# Nanobody recognition of a helical face on a DNA-binding protein

The site on this DNA-binding protein posed a mixed chemical problem. Its helices presented leucine, valine and phenylalanine side chains among arginines, lysines and acidic residues, so a binder had to cover nonpolar surface while accommodating charges of both signs.

Target sequence: MARDHIRWAHGSLREAGEALRRKDYPRTVRRAQECVELSVKAVLRALGVEYPKEHDVSDVLRDLHIDLPSWFEDALPRIADIMAKITPQRGPAMYGIEGQLKPAGVIFSREDALRAFVDAEFVYGQCSKFLEDWFR

Starting nanobody (VHH) sequence: EVKLVESGGGLVQPGGSLRLSCAASGSIFRFSAMGWYRQTPGKQRDLVADIIVNYPAGYGDSVKGRFTISRDNTKNTVYLQMNSLKPEDTAVYYCYGLSGGGSFYWGQGTQVTVSS

Predicted starting complex, target first:
């Protein structure tokens, strides 16, 4: 379960990078959000922590009371902030903004996509490193 | 306070070369990405090149093969080597940096003019 989620997170990160290279900024944001969600949920599953069936589970991260390596515990606030920031971008990245007749390609700049990608890489890197140590 | 300062712009003949530099001043962490955009009057700015940590450099289609971006991470400095310059490369070139905290930083711009 946790290993499947982190493998899928890695796939989403690679797809985000490829989309960024092609200047497909909405897809970059979508795949980056998927990477963040899957990475975080992989960690929560490995820890046996329950979470609601929602895309944003950052509050669960902020409330963890589990003995964690200090380097990973120190990263949790930033991981939670990234998740809270990127999850609302799912709708616009997929459908654009309703009522303004703006397709997703007009809404997201390269700067938006680059920020999303760099954030996803950070979250994946922290979560995958934690899980490697956890399953040893 | 972090500031980005560009240098190396100027006037050059078609076919010539220029090297732009961009250095961060102010004591700050490493940027997660650094790069260059350019803008001509009345147009949107275009990506020229950038480097994301741990990823190959990215280039705009019109400069690929002619421009090379490099980065000195120990100094938060990025360079743009521009070869085989054309009149259509005339623009203000802006350096950018993306912090690990998600904030973008922009330089003031340096003019590059390619003209006979």
């Amino acid at each position: 379960m946790a290993r499947d989620h982190i493998r899928w997170a890695h796939g989403s990160l690679r797809e985000a990078g490829e989309a960024l290279r092609r200047k497909d900024y909405p897809r970059t944001v979508r795949r980056a959000q998927e990477c963040v969600e899957l990475s975080v949920k992989a960690v929560l599953r490995a820890l046996g922590v329950e979470y609601p069936k929602e895309h944003d589970v950052s509050d669960v991260l902020r409330d963890l009371h589990i003995d964690l390596p200090s380097w990973f515990e120190d990263a949790l606030p930033r991981i939670a902030d990234i998740m809270a920031k990127i999850t609302p971008q799912r709708g616009p990245a997929m459908y654009g903004i309703e009522g303004q007749l703006k397709p997703a390609g007009v809404i997201f700049s390269r700067e938006d996509a680059l920020r999303a990608f760099v954030d996803a890489e950070f979250v994946y890197g922290q979560c995958s490193k934690f899980l490697e140590d956890w399953f040893r | 306070e972090v500031k980005l300062v560009e240098s190396g712009g100027g006037l050059v003949q078609p076919g010539g070369s220029l090297r732009l530099s961009c250095a961060a001043s102010g004591s700050i962490f490493r940027f997660s990405a650094m790069g260059w955009y350019r803008q001509t009057p009345g147009k949107q700015r275009d990506l020229v090149a950038d480097i994301i940590v741990n990823y190959p450099a990215g280039y705009g289609d019109s400069v690929k093969g002619r421009f090379t971006i490099s980065r000195d991470n120990t100094k938060n400095t990025v360079y743009l080597q521009m070869n085989s310059l054309k009149p259509e490369d005339t623009a203000v070139y802006y350096c950018y940096g993306l912090s690990g905290g998600g904030s973008f930083y922009w330089g003031q711009g340096t003019q590059v003019t390619v003209s006979s």

Residues were numbered sequentially along each chain, without an antibody numbering scheme. All structures and outcomes came from computational prediction, and none was measured in an experiment.

In the starting model, the binder's Ser32 (CDR1), Ile52 and Tyr55 (CDR2), and Tyr96, Leu98 and Phe104 (CDR3) together covered the target's Leu20, Leu114, Phe117 and Val118. Binder Asp50 and Arg45 formed salt bridges with target Arg110 and Glu111, respectively. Each trial made substitutions in the best design so far and was compared with it.

## CDR3 and the polar edge of the site

Trial 1 combined N54I+G100L, and predicted affinity fell. In CDR2, Ile54 lay against target Glu121, which Asn54 had only grazed. In CDR3, Leu100 kept the glycine's backbone hydrogen bond to target Arg78. Placing nonpolar groups beside charges may have been costly, but neither substitution was tested alone.

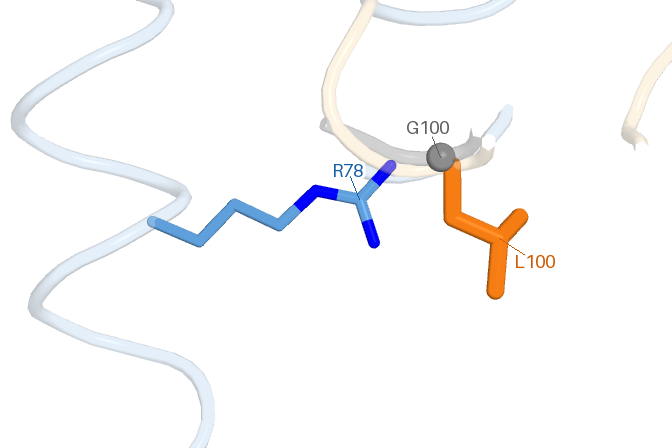
G100L near target Arg78, with the old side chain in gray, the new one in orange and target residues in blue. Throughout, dashed lines are the polar contacts of just the one model drawn; the text follows the consensus of the predictions, so the two can differ.

G102P, in trial 2, was expected to hurt. The binder's Gly102 had hydrogen-bonded through its backbone to target Arg115, whereas the proline variant could not be placed reliably. Proline restricts the backbone and lacks an amide hydrogen, either of which might have disturbed this part of CDR3.

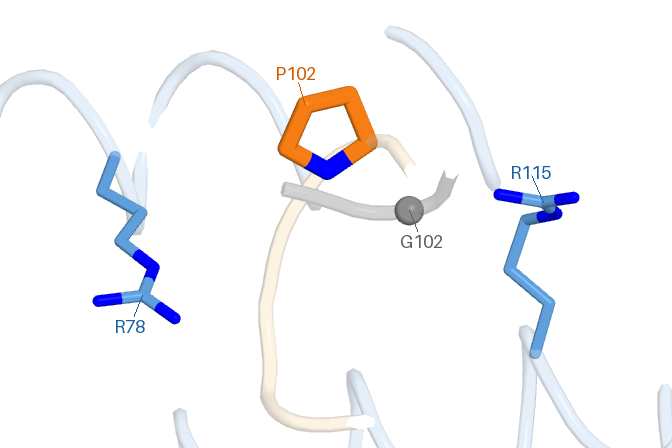
G102P beside target Arg78 and Arg115.

With F104I in trial 3, predicted affinity stayed about level. The CDR3 phenylalanine had rested against target Glu111, Leu114 and Arg115, while the smaller isoleucine only brushed Arg115. Possibly in compensation, binder Leu98 reached Arg115 and the Gly101 backbone hydrogen-bonded to target Asp119. The substitution was not kept.

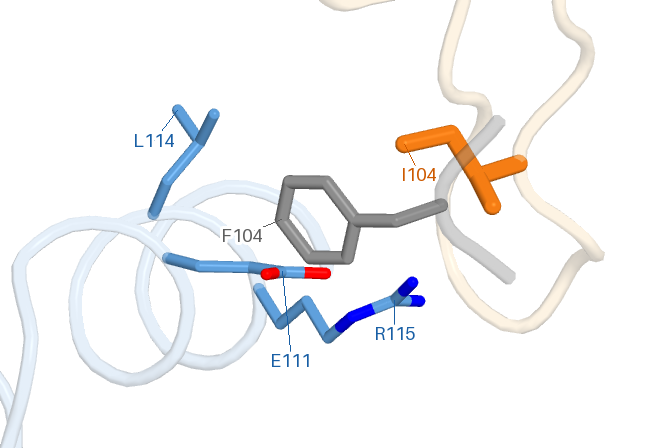
F104I with target Glu111, Leu114 and Arg115.

Trial 4 introduced G101D, which also left predicted affinity essentially unchanged. Binder Gly101 had been at the fringe of target Arg78, and the aspartate made no lasting contact. A nearby opposite charge was not enough to produce a salt bridge, so the glycine stayed.

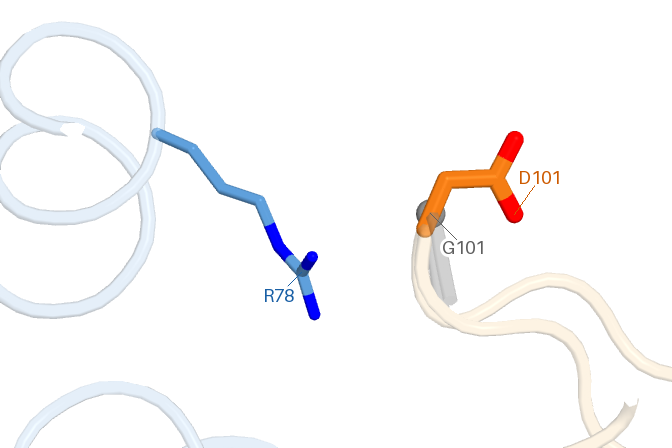
G101D near target Arg78.

## The nonpolar patch and its borders

Predicted affinity fell with S32I in trial 5. The small CDR1 serine had sat against target Val118, and with isoleucine the binding arrangement became uncertain. Although isoleucine suits valine chemically, its branched side chain may have been too large for this space.

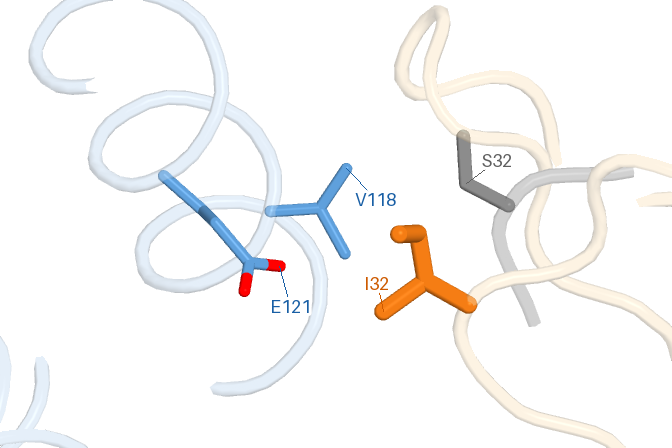
S32I beside target Val118 and Glu121.

Trial 6 paired Y96P+G100E, with little predicted effect, and neither was retained. Pro96 gave up the tyrosine's contact with target Leu114. Glu100 only skimmed target Arg78, losing the glycine's backbone hydrogen bond. These losses did not explain the level outcome.

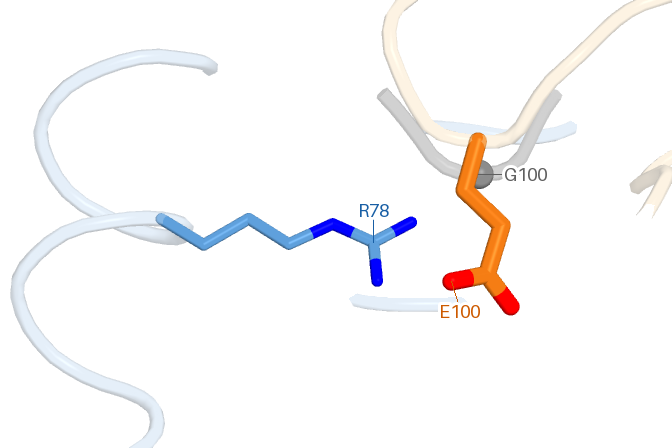
G100E near target Arg78.

D50N, in trial 7, was expected to hurt greatly. At the base of CDR2, Asp50 had formed the salt bridge with target Arg110, and the asparagine variant had no dependable placement. Because asparagine is similar in size but neutral, the result suggested that the negative charge anchored the binder.

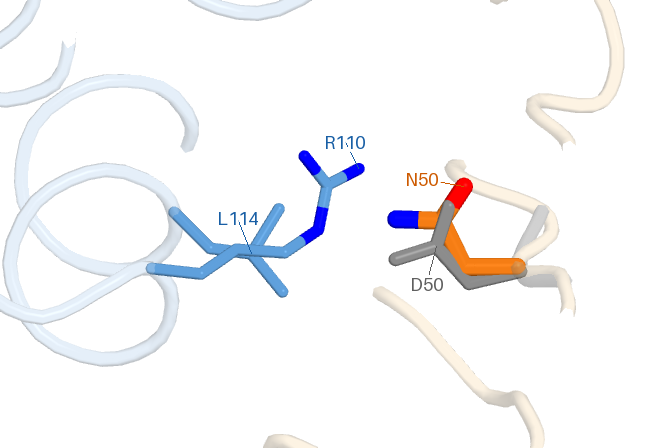
D50N laid onto the earlier design's pose, with target Arg110 and Leu114.

In trial 8, A33Q+L98M sent predicted affinity sharply down. Binder Ala33 had made no regular target contact, while Leu98 had covered target Leu114 and Val118. The variant's position on the target was uncertain. A larger polar residue in CDR1 or a more flexible one in CDR3 could have been responsible.

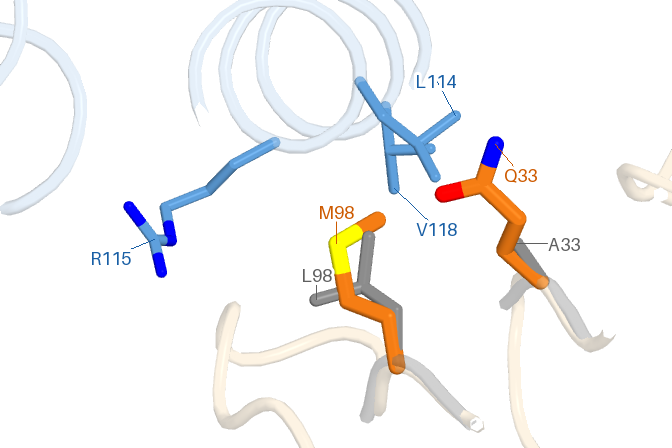
A33Q+L98M laid onto the earlier design's pose, with target Leu114, Arg115 and Val118.

Trial 9 tested A33G alone, and predicted affinity again fell steeply. The model gave no trustworthy complex, even though the binder's alanine had not been a steady contact. Its methyl group may have supported the nanobody's own structure, or glycine may have made the backbone too flexible.

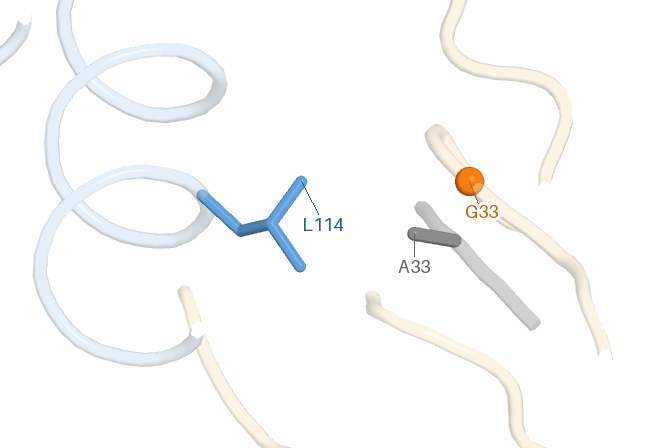
A33G near target Leu114.

N54T+L98F was expected to hurt in trial 10. Thr54 turned the asparagine's marginal contact with target Glu121 into close contact and a hydrogen bond, and binder Gly101 gained a backbone hydrogen bond to target Asp119. Phe98 kept the contact with target Val118 but exchanged Leu114 for Arg115. Uncovering Leu114 may have outweighed the polar gains, though the paired substitutions left this unresolved.

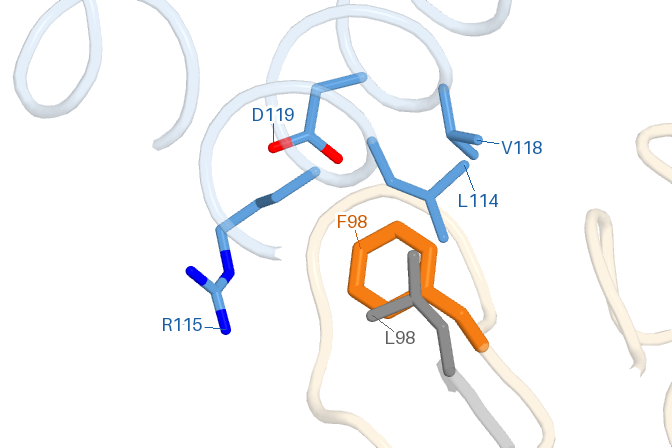
L98F among target Leu114, Arg115, Val118 and Asp119.

## The CDR3 turn and the CDR2 surface

Predicted affinity rose with G102V in trial 11. Valine preserved the backbone hydrogen bond to target Arg115, and binder Gly101 gained one to target Asp119. That bond had also appeared in trials 3 and 10 without a benefit, so it was probably not the whole explanation. Valine may have steadied the loop in a shape that proline could not adopt. This variant became the best design so far.

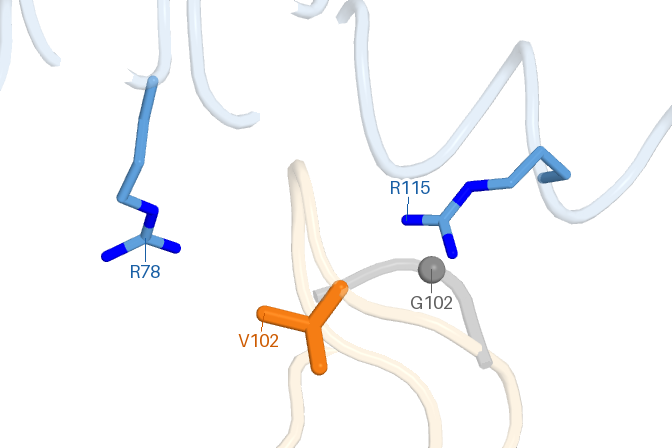
G102V beside target Arg78 and Arg115.

Trial 12 added V53F, which was expected to help and was carried forward. The CDR2 valine had made no consistent target contact, whereas phenylalanine reached target Glu121. The larger ring probably extended the covered surface by lying along the glutamate's nonpolar carbons.

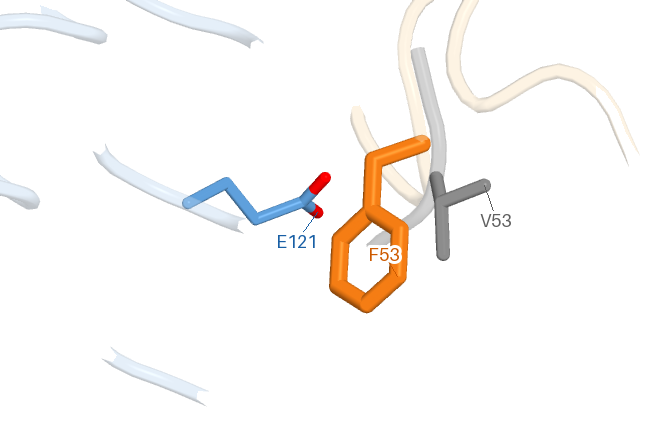
V53F next to target Glu121.

G58I+G101R followed in trial 13, and predicted affinity rose substantially. In CDR2, Ile58 settled against target Leu20 and Arg21, where glycine had offered no steady contact. Binder Ile52 also engaged Leu20, and the Tyr59 backbone hydrogen-bonded to target Lys23.

In CDR3, Arg101 traded the backbone bond to target Asp119 for contact with target Arg78, despite their like charges. Binder Val102 gained contact with target Arg115, while Leu98 and Ser99 lost theirs. The added nonpolar burial around Ile58 was a plausible source of the gain, but neither substitution was isolated. Both were kept.

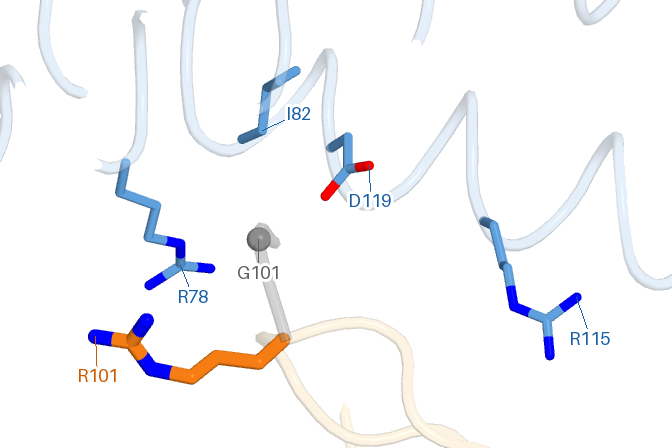
G101R with target Arg78, Ile82, Arg115 and Asp119.

Trial 14, A57F+Y96H, brought a large fall in predicted affinity. Binder Ala57 had just reached target Arg21, whereas Phe57 contacted Gly17, Leu20 and Arg21 and made a backbone hydrogen bond to Arg21. His96 left target Leu114 to hydrogen-bond with Glu111, and binder Ala33 now met Leu114. Meanwhile, binder Ile52 lost target Leu20, and both Phe53 and Tyr55 lost target Phe117. The new contacts apparently came at the expense of established nonpolar ones.

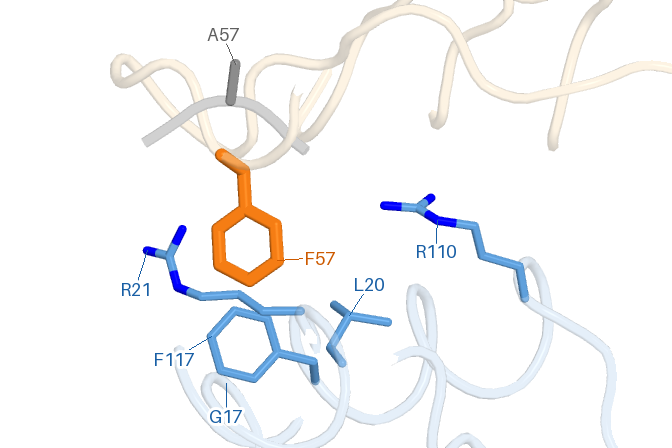
A57F among target Gly17, Leu20, Arg21, Arg110 and Phe117.

D50S+Y55F, in trial 15, was expected to hurt severely. The binder adopted a different pose, in which Ser50 had no salt bridge to target Arg110 and only grazed Val118. The ring at binder position 55 moved from target Phe117 to Leu20, Arg110 and Leu114. This agreed with an anchoring role for Asp50, although removing the tyrosine hydroxyl could also have contributed.

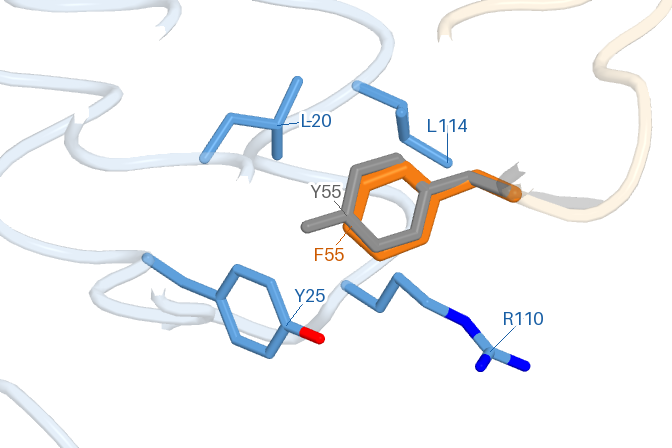
Y55F with the old binder laid onto the new pose, near target Leu20, Tyr25, Arg110 and Leu114.

## The assembled interface

The best design overall came from trial 13 and carried V53F+G58I+G101R+G102V. Its predicted affinity was far above that of the starting nanobody, and its interface was modelled with confidence.

Final sequence: EVKLVESGGGLVQPGGSLRLSCAASGSIFRFSAMGWYRQTPGKQRDLVADIIFNYPAIYGDSVKGRFTISRDNTKNTVYLQMNSLKPEDTAVYYCYGLSGRVSFYWGQGTQVTVSS

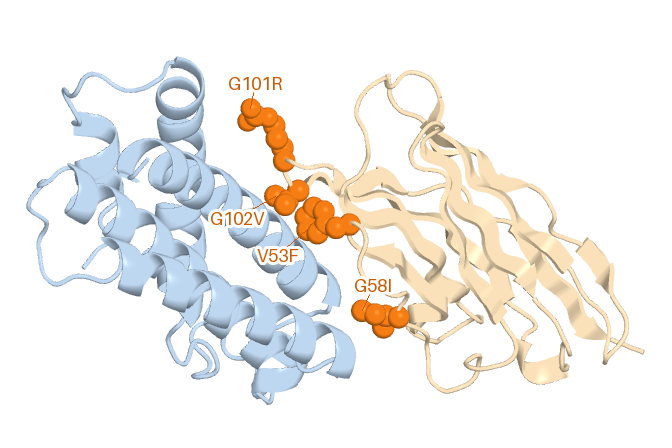
The final complex, with the target in pale blue, the binder in pale orange and side chains that differ from the start as orange spheres.

The predictions favored a negative charge at binder position 50, opposite target Arg110, together with broad coverage of target Leu20, Leu114, Phe117 and Val118. The binder's nonpolar and aromatic Ile52, Phe53, Tyr55, Ile58, Tyr96 and Leu98 supplied most of that coverage. Small residues suited CDR1, with serine at 32 and alanine at 33. In CDR3, valine was favored at 102, with its backbone bonded to target Arg115. Position 104 tolerated isoleucine, and 101 accepted either charge.

The predictions argued against neutralizing Asp50 or introducing isoleucine at 32, glycine at 33 or proline at 102. Substitutions at 54, 57 and 98 fared poorly, though only in pairs. New hydrogen bonds were no guarantee of higher predicted affinity, especially when contacts with the target's nonpolar patch were lost along the way.